# Tuning a nanobody against a Lachnotalea sporulation protein

The target is a sporulation protein from Lachnotalea sp. AF33-28, or possibly one domain of it.

Target sequence: MIKGGAALFDAVQIYMNGNQSLYIENYKGLIHYTDQLIRIQAKKYKISVVGQELNIAAYTNEEMQITGFITDIRFEY

Starting nanobody, numbered sequentially along the chain: QVQLAESGGGLVQPGGSLRLSCSASGGISSLNSVGWYRQAPGKQRELVASIILNLGDLTNYADSVKGRFTISRDNVEKRVYLEMNNLKPEDTAVYYCNAARGSSEYWGQGTQVTVSS

A model of the two together, with the target as the first chain:
Amino acid sequence: MIKGGAALFDAVQIYMNGNQSLYIENYKGLIHYTDQLIRIQAKKYKISVVGQELNIAAYTNEEMQITGFITDIRFEY
Amino acid sequence: QVQLAESGGGLVQPGGSLRLSCSASGGISSLNSVGWYRQAPGKQRELVASIILNLGDLTNYADSVKGRFTISRDNVEKRVYLEMNNLKPEDTAVYYCNAARGSSEYWGQGTQVTVSS
Repeated sequence: MIKGGAALFDAVQIYMNGNQSLYIENYKGLIHYTDQLIRIQAKKYKISVVGQELNIAAYTNEEMQITGFITDIRFEY
Repeated sequence: QVQLAESGGGLVQPGGSLRLSCSASGGISSLNSVGWYRQAPGKQRELVASIILNLGDLTNYADSVKGRFTISRDNVEKRVYLEMNNLKPEDTAVYYCNAARGSSEYWGQGTQVTVSS
């Protein structure tokens, strides 16, 4: 987990440990959550995480951790 | 297959209120999440609000509607609502219900909301 101040600008920060763990910071909210699709609202785009056995292992005001078998990450405007 | 249907749109004066409803064939209990989107003419479709049904009804709102709009579910009628208060001309758009289950995503046909004096 990366410590430090939140991004001071509009960008979401994504950190991955292989294809089975993903950390997201500076998001606006969660749009969809299934075991195959997690969609997250950022300021100017949406991020779709596609895979299998997806789980939100942590969800705070500052950070989200997604675990599972991630196959695709899409930026949708 | 899930079919979504929106209702409750209409014409309202600025400052007014409307409540949109989204129903799903077979009810909403099998859905993981429901969202409301809107699209004004010439603009991209944008998220308005979402509710994550399998995560304790966790909600998310666009900044432009926070404090004015509320997304919720009906435990009995198996519907998701968007309660829109203090409506502004900028809220004029077609409003779409969107839902997810597993690997599938579903969209309604849309309902028009017009805010005009």

All structures here are modelled, so read every effect on binding as a prediction rather than a measurement.

## Trial 1

Problem: In the binder's CDR1, N32 rests against target T34, and G35 only grazes target H32. Is N32T with G35R a favourable change?

Solution: No, it is predicted to be unfavourable, and the starting design remains the parent sequence. The variant cannot be placed reliably on the target. Arginine may be too large for the glycine's site, though either mutation could be responsible.

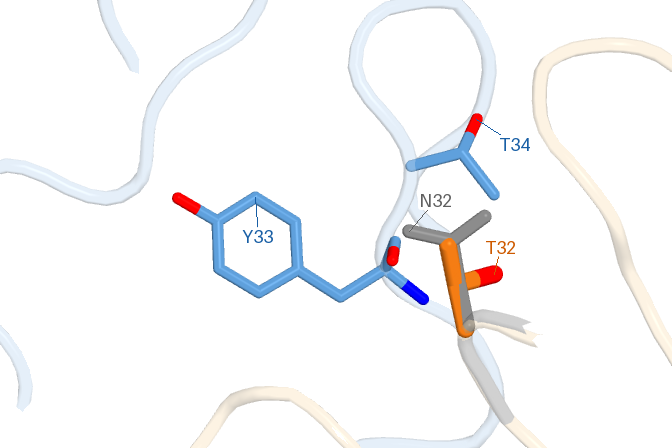
N32T is overlaid on the parent's pose near target Y33 and T34, with the old side chain gray, the new one orange and target residues blue. Here and below, any dashes link polar atoms that lie close in one sampled model; a bond that most other predictions lack is treated as absent in the text.

## Trial 2

Problem: Binder N32 touches target T34, while S50 in CDR2 contacts target I31 and hydrogen-bonds to the backbone of target L30. Is binding better after N32T and S50D, or not?

Solution: It is predicted to be worse, so both are dropped. No trustworthy pose emerges, but a charged aspartate could be costly to bury beside the hydrophobic target I31.

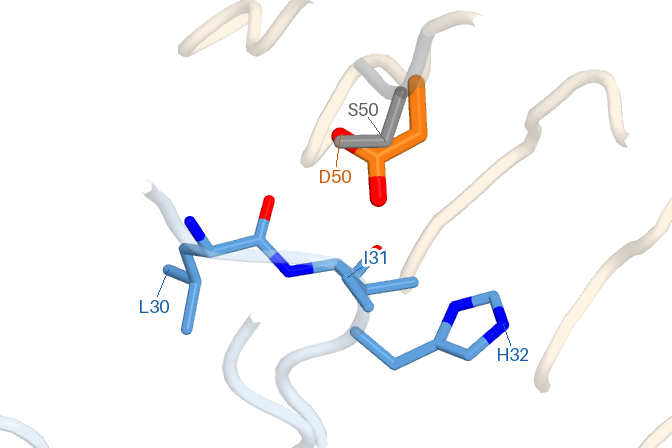
S50D is overlaid on the parent's pose beside target L30, I31 and H32.

## Trial 3

Problem: Binder S33 in CDR1 touches and hydrogen-bonds to target H32, and binder S50 meets target L30 and I31. Say what S33T with S50N does to the interaction.

Solution: It loosens the predicted interaction, and the parent sequence stays. The new contacts are uncertain. Both replacements can still hydrogen-bond, so their shape may matter more than their polarity.

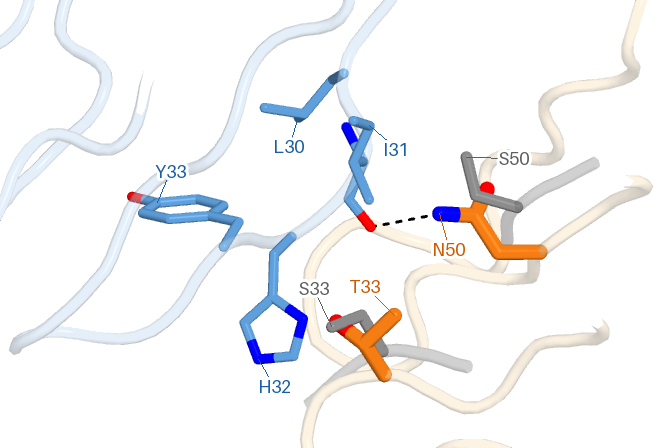
S33T and S50N are shown with target L30, I31, H32 and Y33.

## Trial 4

Problem: Binder S33 bonds to target H32, and L58 in CDR2 lies against target Y59. What do S33H and L58I do to binding?

Solution: They weaken predicted binding and are discarded. With no dependable model of the complex, one can only suspect that a histidine ring crowds the spot where serine meets target H32.

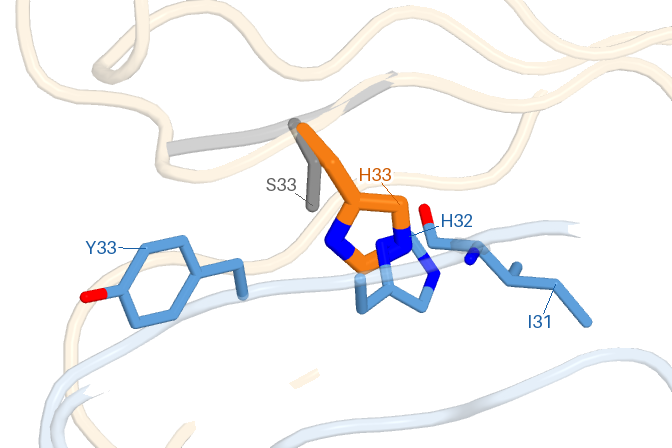
S33H is overlaid on the parent's pose near target I31, H32 and Y33.

## Trial 5

Problem: Binder L55 in CDR2 leans on target Y33, and the backbone of G102 in CDR3 hydrogen-bonds to target T34. Are L55I and G102A likely to hurt the interaction?

Solution: No, the predicted interaction stays about the same, and the parent sequence is retained. I55 contacts target I56 and Y59, bonding to the latter through its backbone, while A102 forms a backbone-to-backbone bond with target D35. Binder N32 and N54 reach target Y33, but N32 leaves target T34 and binder S33 loses target H32. These gains and losses plausibly cancel.

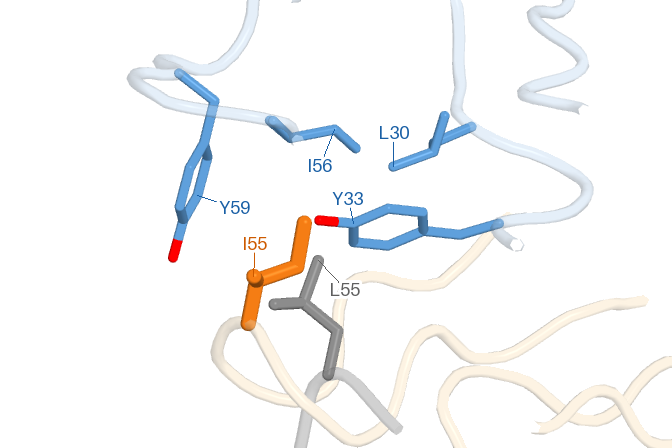
L55I is shown with target L30, Y33, I56 and Y59.

## Trial 6

Problem: Binder N32 contacts target T34, and E105 in CDR3 forms a salt bridge with target R39. Is N32G with E105G favourable for binding?

Solution: No, the prediction is unfavourable, and neither is kept. The binding geometry is unresolved, but glycine cannot supply the salt bridge, and two extra glycines may make the loops floppier.

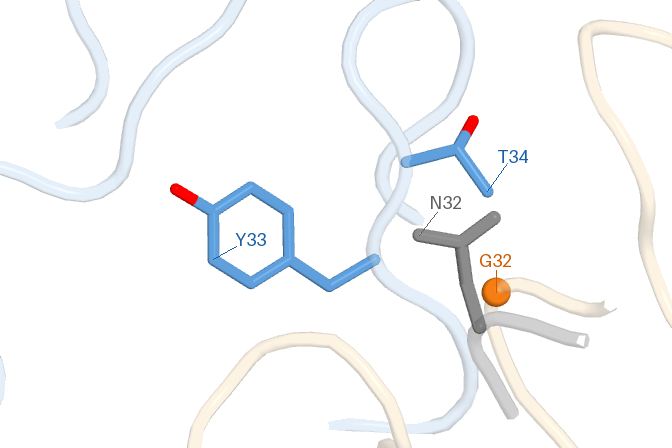
N32G is shown beside target Y33 and T34.

## Trial 7

Problem: Binder S50 meets target L30 and I31, binder L55 touches target Y33, and binder E105 pairs with target R39. Is binding better after S50N, L55Q and E105Y?

Solution: No, it is computed to be worse, so the parent sequence stands. No clear pose is found. Losing the charge opposite target R39 could contribute, as could putting a polar glutamine at a hydrophobic contact.

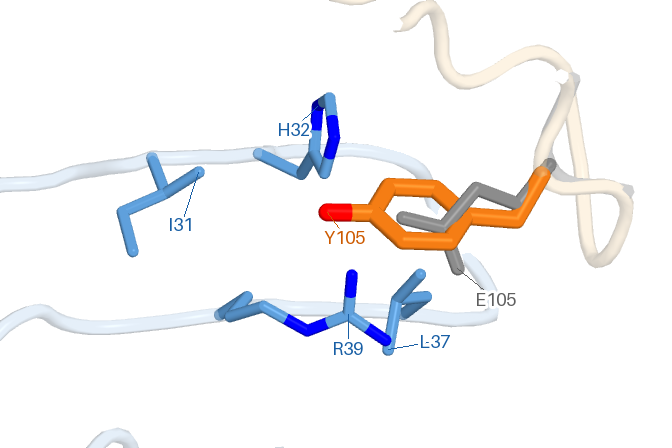
E105Y is overlaid on the parent's pose with target I31, H32, L37 and R39.

## Trial 8

Problem: Binder L55 sits against target Y33, and A100 in CDR3 against target H32. Say what L55F with A100L does to the interaction.

Solution: It tightens the predicted interaction, and this variant becomes the parent sequence. F55 spans target L30 and Y33, while L100 keeps the contact with target H32, which binder N32 and the G102 backbone now also engage. Binder L58 moves from target Y59 to L30. Binder S50 loses its bond to target L30, and binder I52 leaves target Y33. The larger hydrophobic side chains probably cover this strand more fully, although neither can be credited alone.

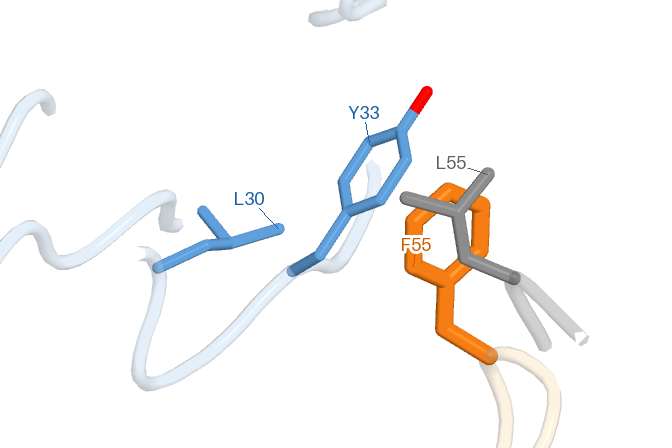
L55F is shown with target L30 and Y33.

## Trial 9

Problem: Binder S33 now hydrogen-bonds to target H32 and the backbone of target I31. Binder L58 touches target L30, and the binder's G102 backbone bonds to target H32. What do S33Y, L58I and G102I do to binding?

Solution: They greatly weaken predicted binding, and none is carried forward. The variant has no convincing placement, perhaps because bulky side chains replace two small residues close to target H32.

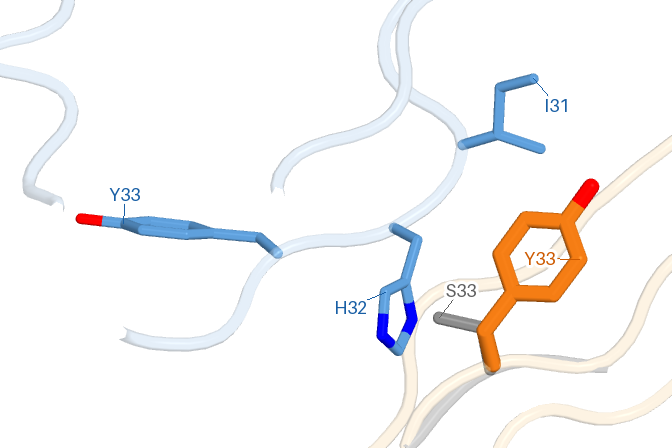
S33Y is overlaid on the parent's pose near target I31, H32 and Y33.

## Trial 10

Problem: Binder N32 touches target H32 and T34, and binder G102 bonds through its backbone to target H32. Are N32D and G102N likely to hurt the interaction?

Solution: Yes, they are expected to hurt it, and the parent sequence is unchanged. One adds a charge and the other reduces loop flexibility, but the modelled complex is too uncertain to explain the loss.

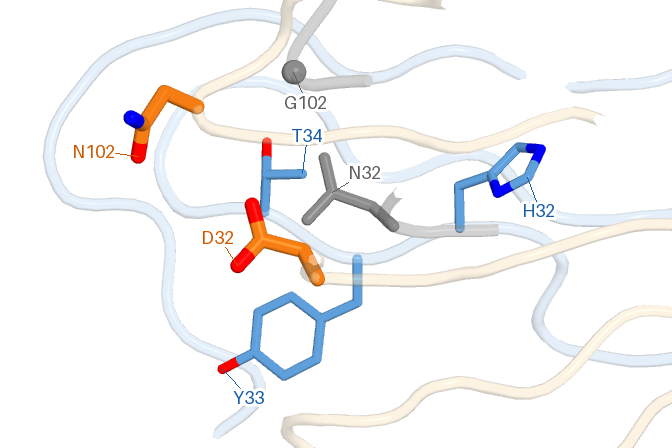
N32D and G102N are shown with target H32, Y33 and T34.

## Trial 11

Problem: Binder S33 bonds to target I31 and H32, while binder L58 and G102 meet target L30 and H32, respectively. Is the combination of S33Q, L58R and G102R favourable?

Solution: No, it is predicted to be highly unfavourable and is set aside. Its contacts cannot be assigned reliably. Glutamine may overfill the serine's site, and arginine seems a poor partner for the nonpolar target L30.

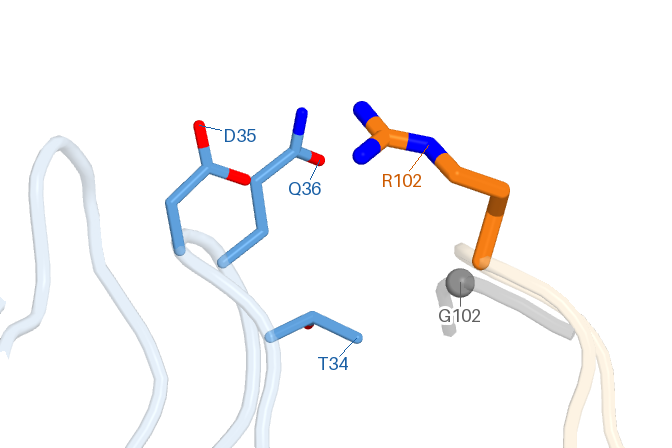
G102R is overlaid on the parent's pose near target T34, D35 and Q36.

## Trial 12

Problem: In the binder's CDR3, the G102 backbone bonds to target H32, and S103 rests on target L37. Is binding better after G102N and S103V, or not?

Solution: Predicted binding is far better, making this the new parent sequence. N102 keeps the backbone bond, adds a hydrogen bond to target T34 and joins V103 against target Q36. Binder framework residue Y37 also gains a hydrogen bond to target K46. The asparagine amide appears well suited to this polar patch. Yet G102N fares worse alongside N32D in trial 10, so either valine supplies much of the gain or asparagine's value depends on its partners.

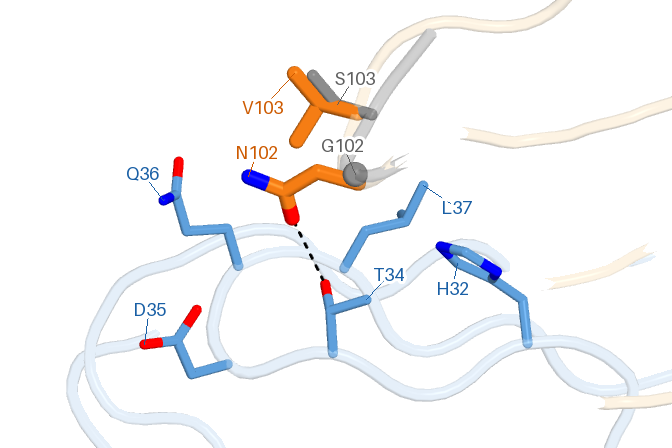
G102N and S103V are shown with target H32, T34, D35, Q36 and L37.

## Trial 13

Problem: Binder S33 bonds to target I31 and H32, binder I52 in CDR2 lies across target L30, I31 and H32, and binder F55 covers target L30 and Y33. Say what S33T, I52V and F55P do to the interaction.

Solution: They loosen the predicted interaction greatly and are rejected. T33 still bonds to target H32 but no longer to the I31 backbone. V52 and P55 touch only target Y33, whose backbone loses a bond from binder N54. Despite some new contacts elsewhere, the smaller CDR2 side chains probably leave the hydrophobic patch poorly covered.

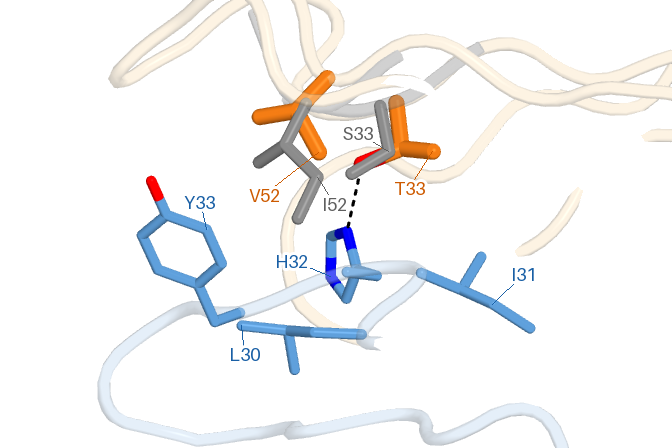
S33T and I52V are shown with target L30, I31, H32 and Y33.

## Trial 14

Problem: Binder I52 spans target L30 to H32, while binder N102 bonds to target H32 and T34 and touches Q36. What do I52V and N102G do to binding?

Solution: They weaken modelled binding, so the parent sequence stays. V52 reaches only target I31, and G102 retains just the backbone bond to target H32. Binder S33, Y37 and N60 also lose packing, though binder L58 gains target Y59. Both mutations remove atoms that make contacts, so both may contribute.

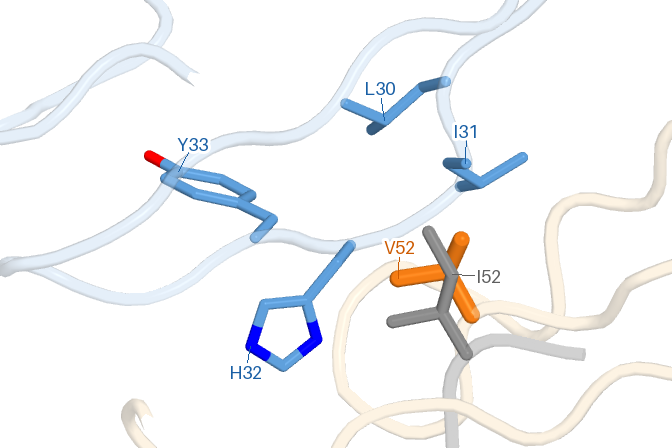
I52V is shown with target L30, I31, H32 and Y33.

## Trial 15

Problem: Binder N32 touches target H32 and T34, binder S50 touches target I31, and binder I52 spans target L30 to H32. Are N32D, S50P and I52L likely to hurt the interaction?

Solution: No, they are predicted to help, and all three enter the parent sequence. Each new residue keeps its predecessor's partners. Target I31 gains a contact with binder framework residue L47 but loses one with binder N60 and its backbone bond to binder S33. Binder Y37 also loses its hydrogen bond to target K46.

These contacts do not readily explain the gain. With the hydrogen bond from binder S50 already gone, nonpolar proline may suit target I31 better. N32D appears in both a loss and a gain, so its own effect is unclear.

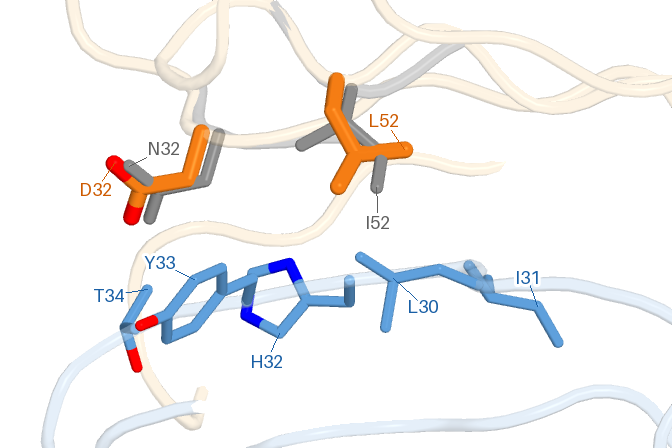
I52L and N32D are shown with target L30, I31, H32, Y33 and T34.

## Trial 16

Problem: Binder L52 lies across target L30, I31 and H32, and binder V103 rests on target Q36. Is L52I with V103K a favourable change?

Solution: No, it is predicted to be strongly unfavourable and is not kept. No reliable pose is available. Earlier parent sequences tolerate isoleucine at position 52, which makes the long, charged lysine the likelier cause, although isoleucine may fit differently near binder P50.

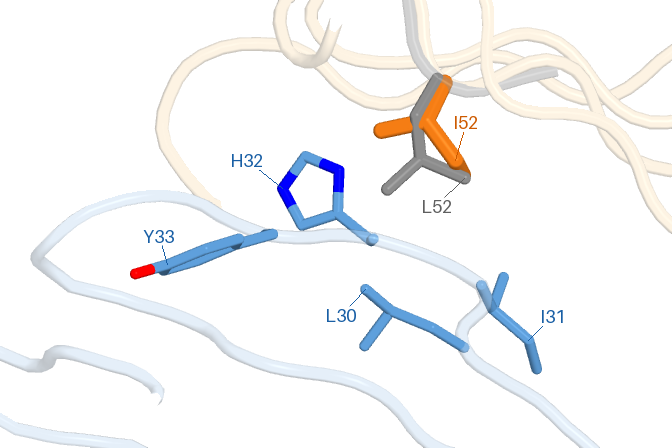
L52I is overlaid on the parent's pose with target L30, I31, H32 and Y33.

## What this target wants from a binder

The best design comes from trial 15 and is predicted to bind far better than the start. It carries N32D, S50P, I52L, L55F, A100L, G102N and S103V.

Final sequence: QVQLAESGGGLVQPGGSLRLSCSASGGISSLDSVGWYRQAPGKQRELVAPILLNFGDLTNYADSVKGRFTISRDNVEKRVYLEMNNLKPEDTAVYYCNALRNVSEYWGQGTQVTVSS

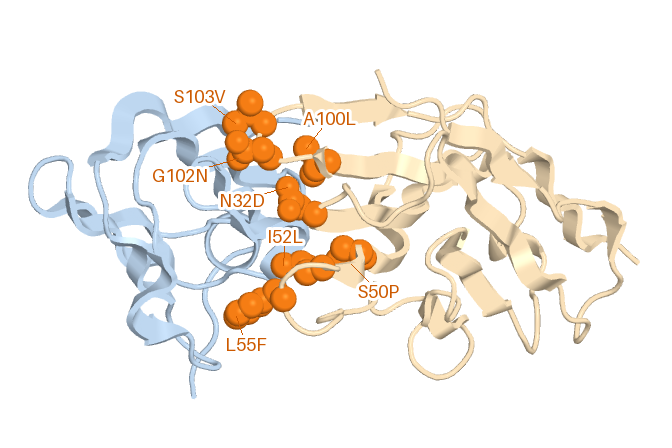
The final complex shows the target in pale blue and the binder in pale orange, with side chains that differ from the start as orange spheres.

The predictions favour hydrophobic cover over the target strand from L30 to Y33. The binder supplies it with proline at 50, leucine at 52, 58 and 100, and an aromatic ring at 55, supported by framework L47.

Around that cover, they favour well-placed polar groups. A small serine at binder position 33 bonds to target H32, while binder N54 and N60 bond to the strand's backbone. In CDR3, asparagine at 102 bonds to target T34, a compact valine at 103 meets target Q36, and glutamate at 105 pairs with target R39.

The predictions disfavour variants that enlarge binder S33, put aspartate or asparagine at 50, shrink 52 to valine, put glutamine or proline at 55, remove the charge at 105, or add arginine or lysine at the sites tried. Every trial combines mutations, so these preferences are firmer for the combinations than for any single residue.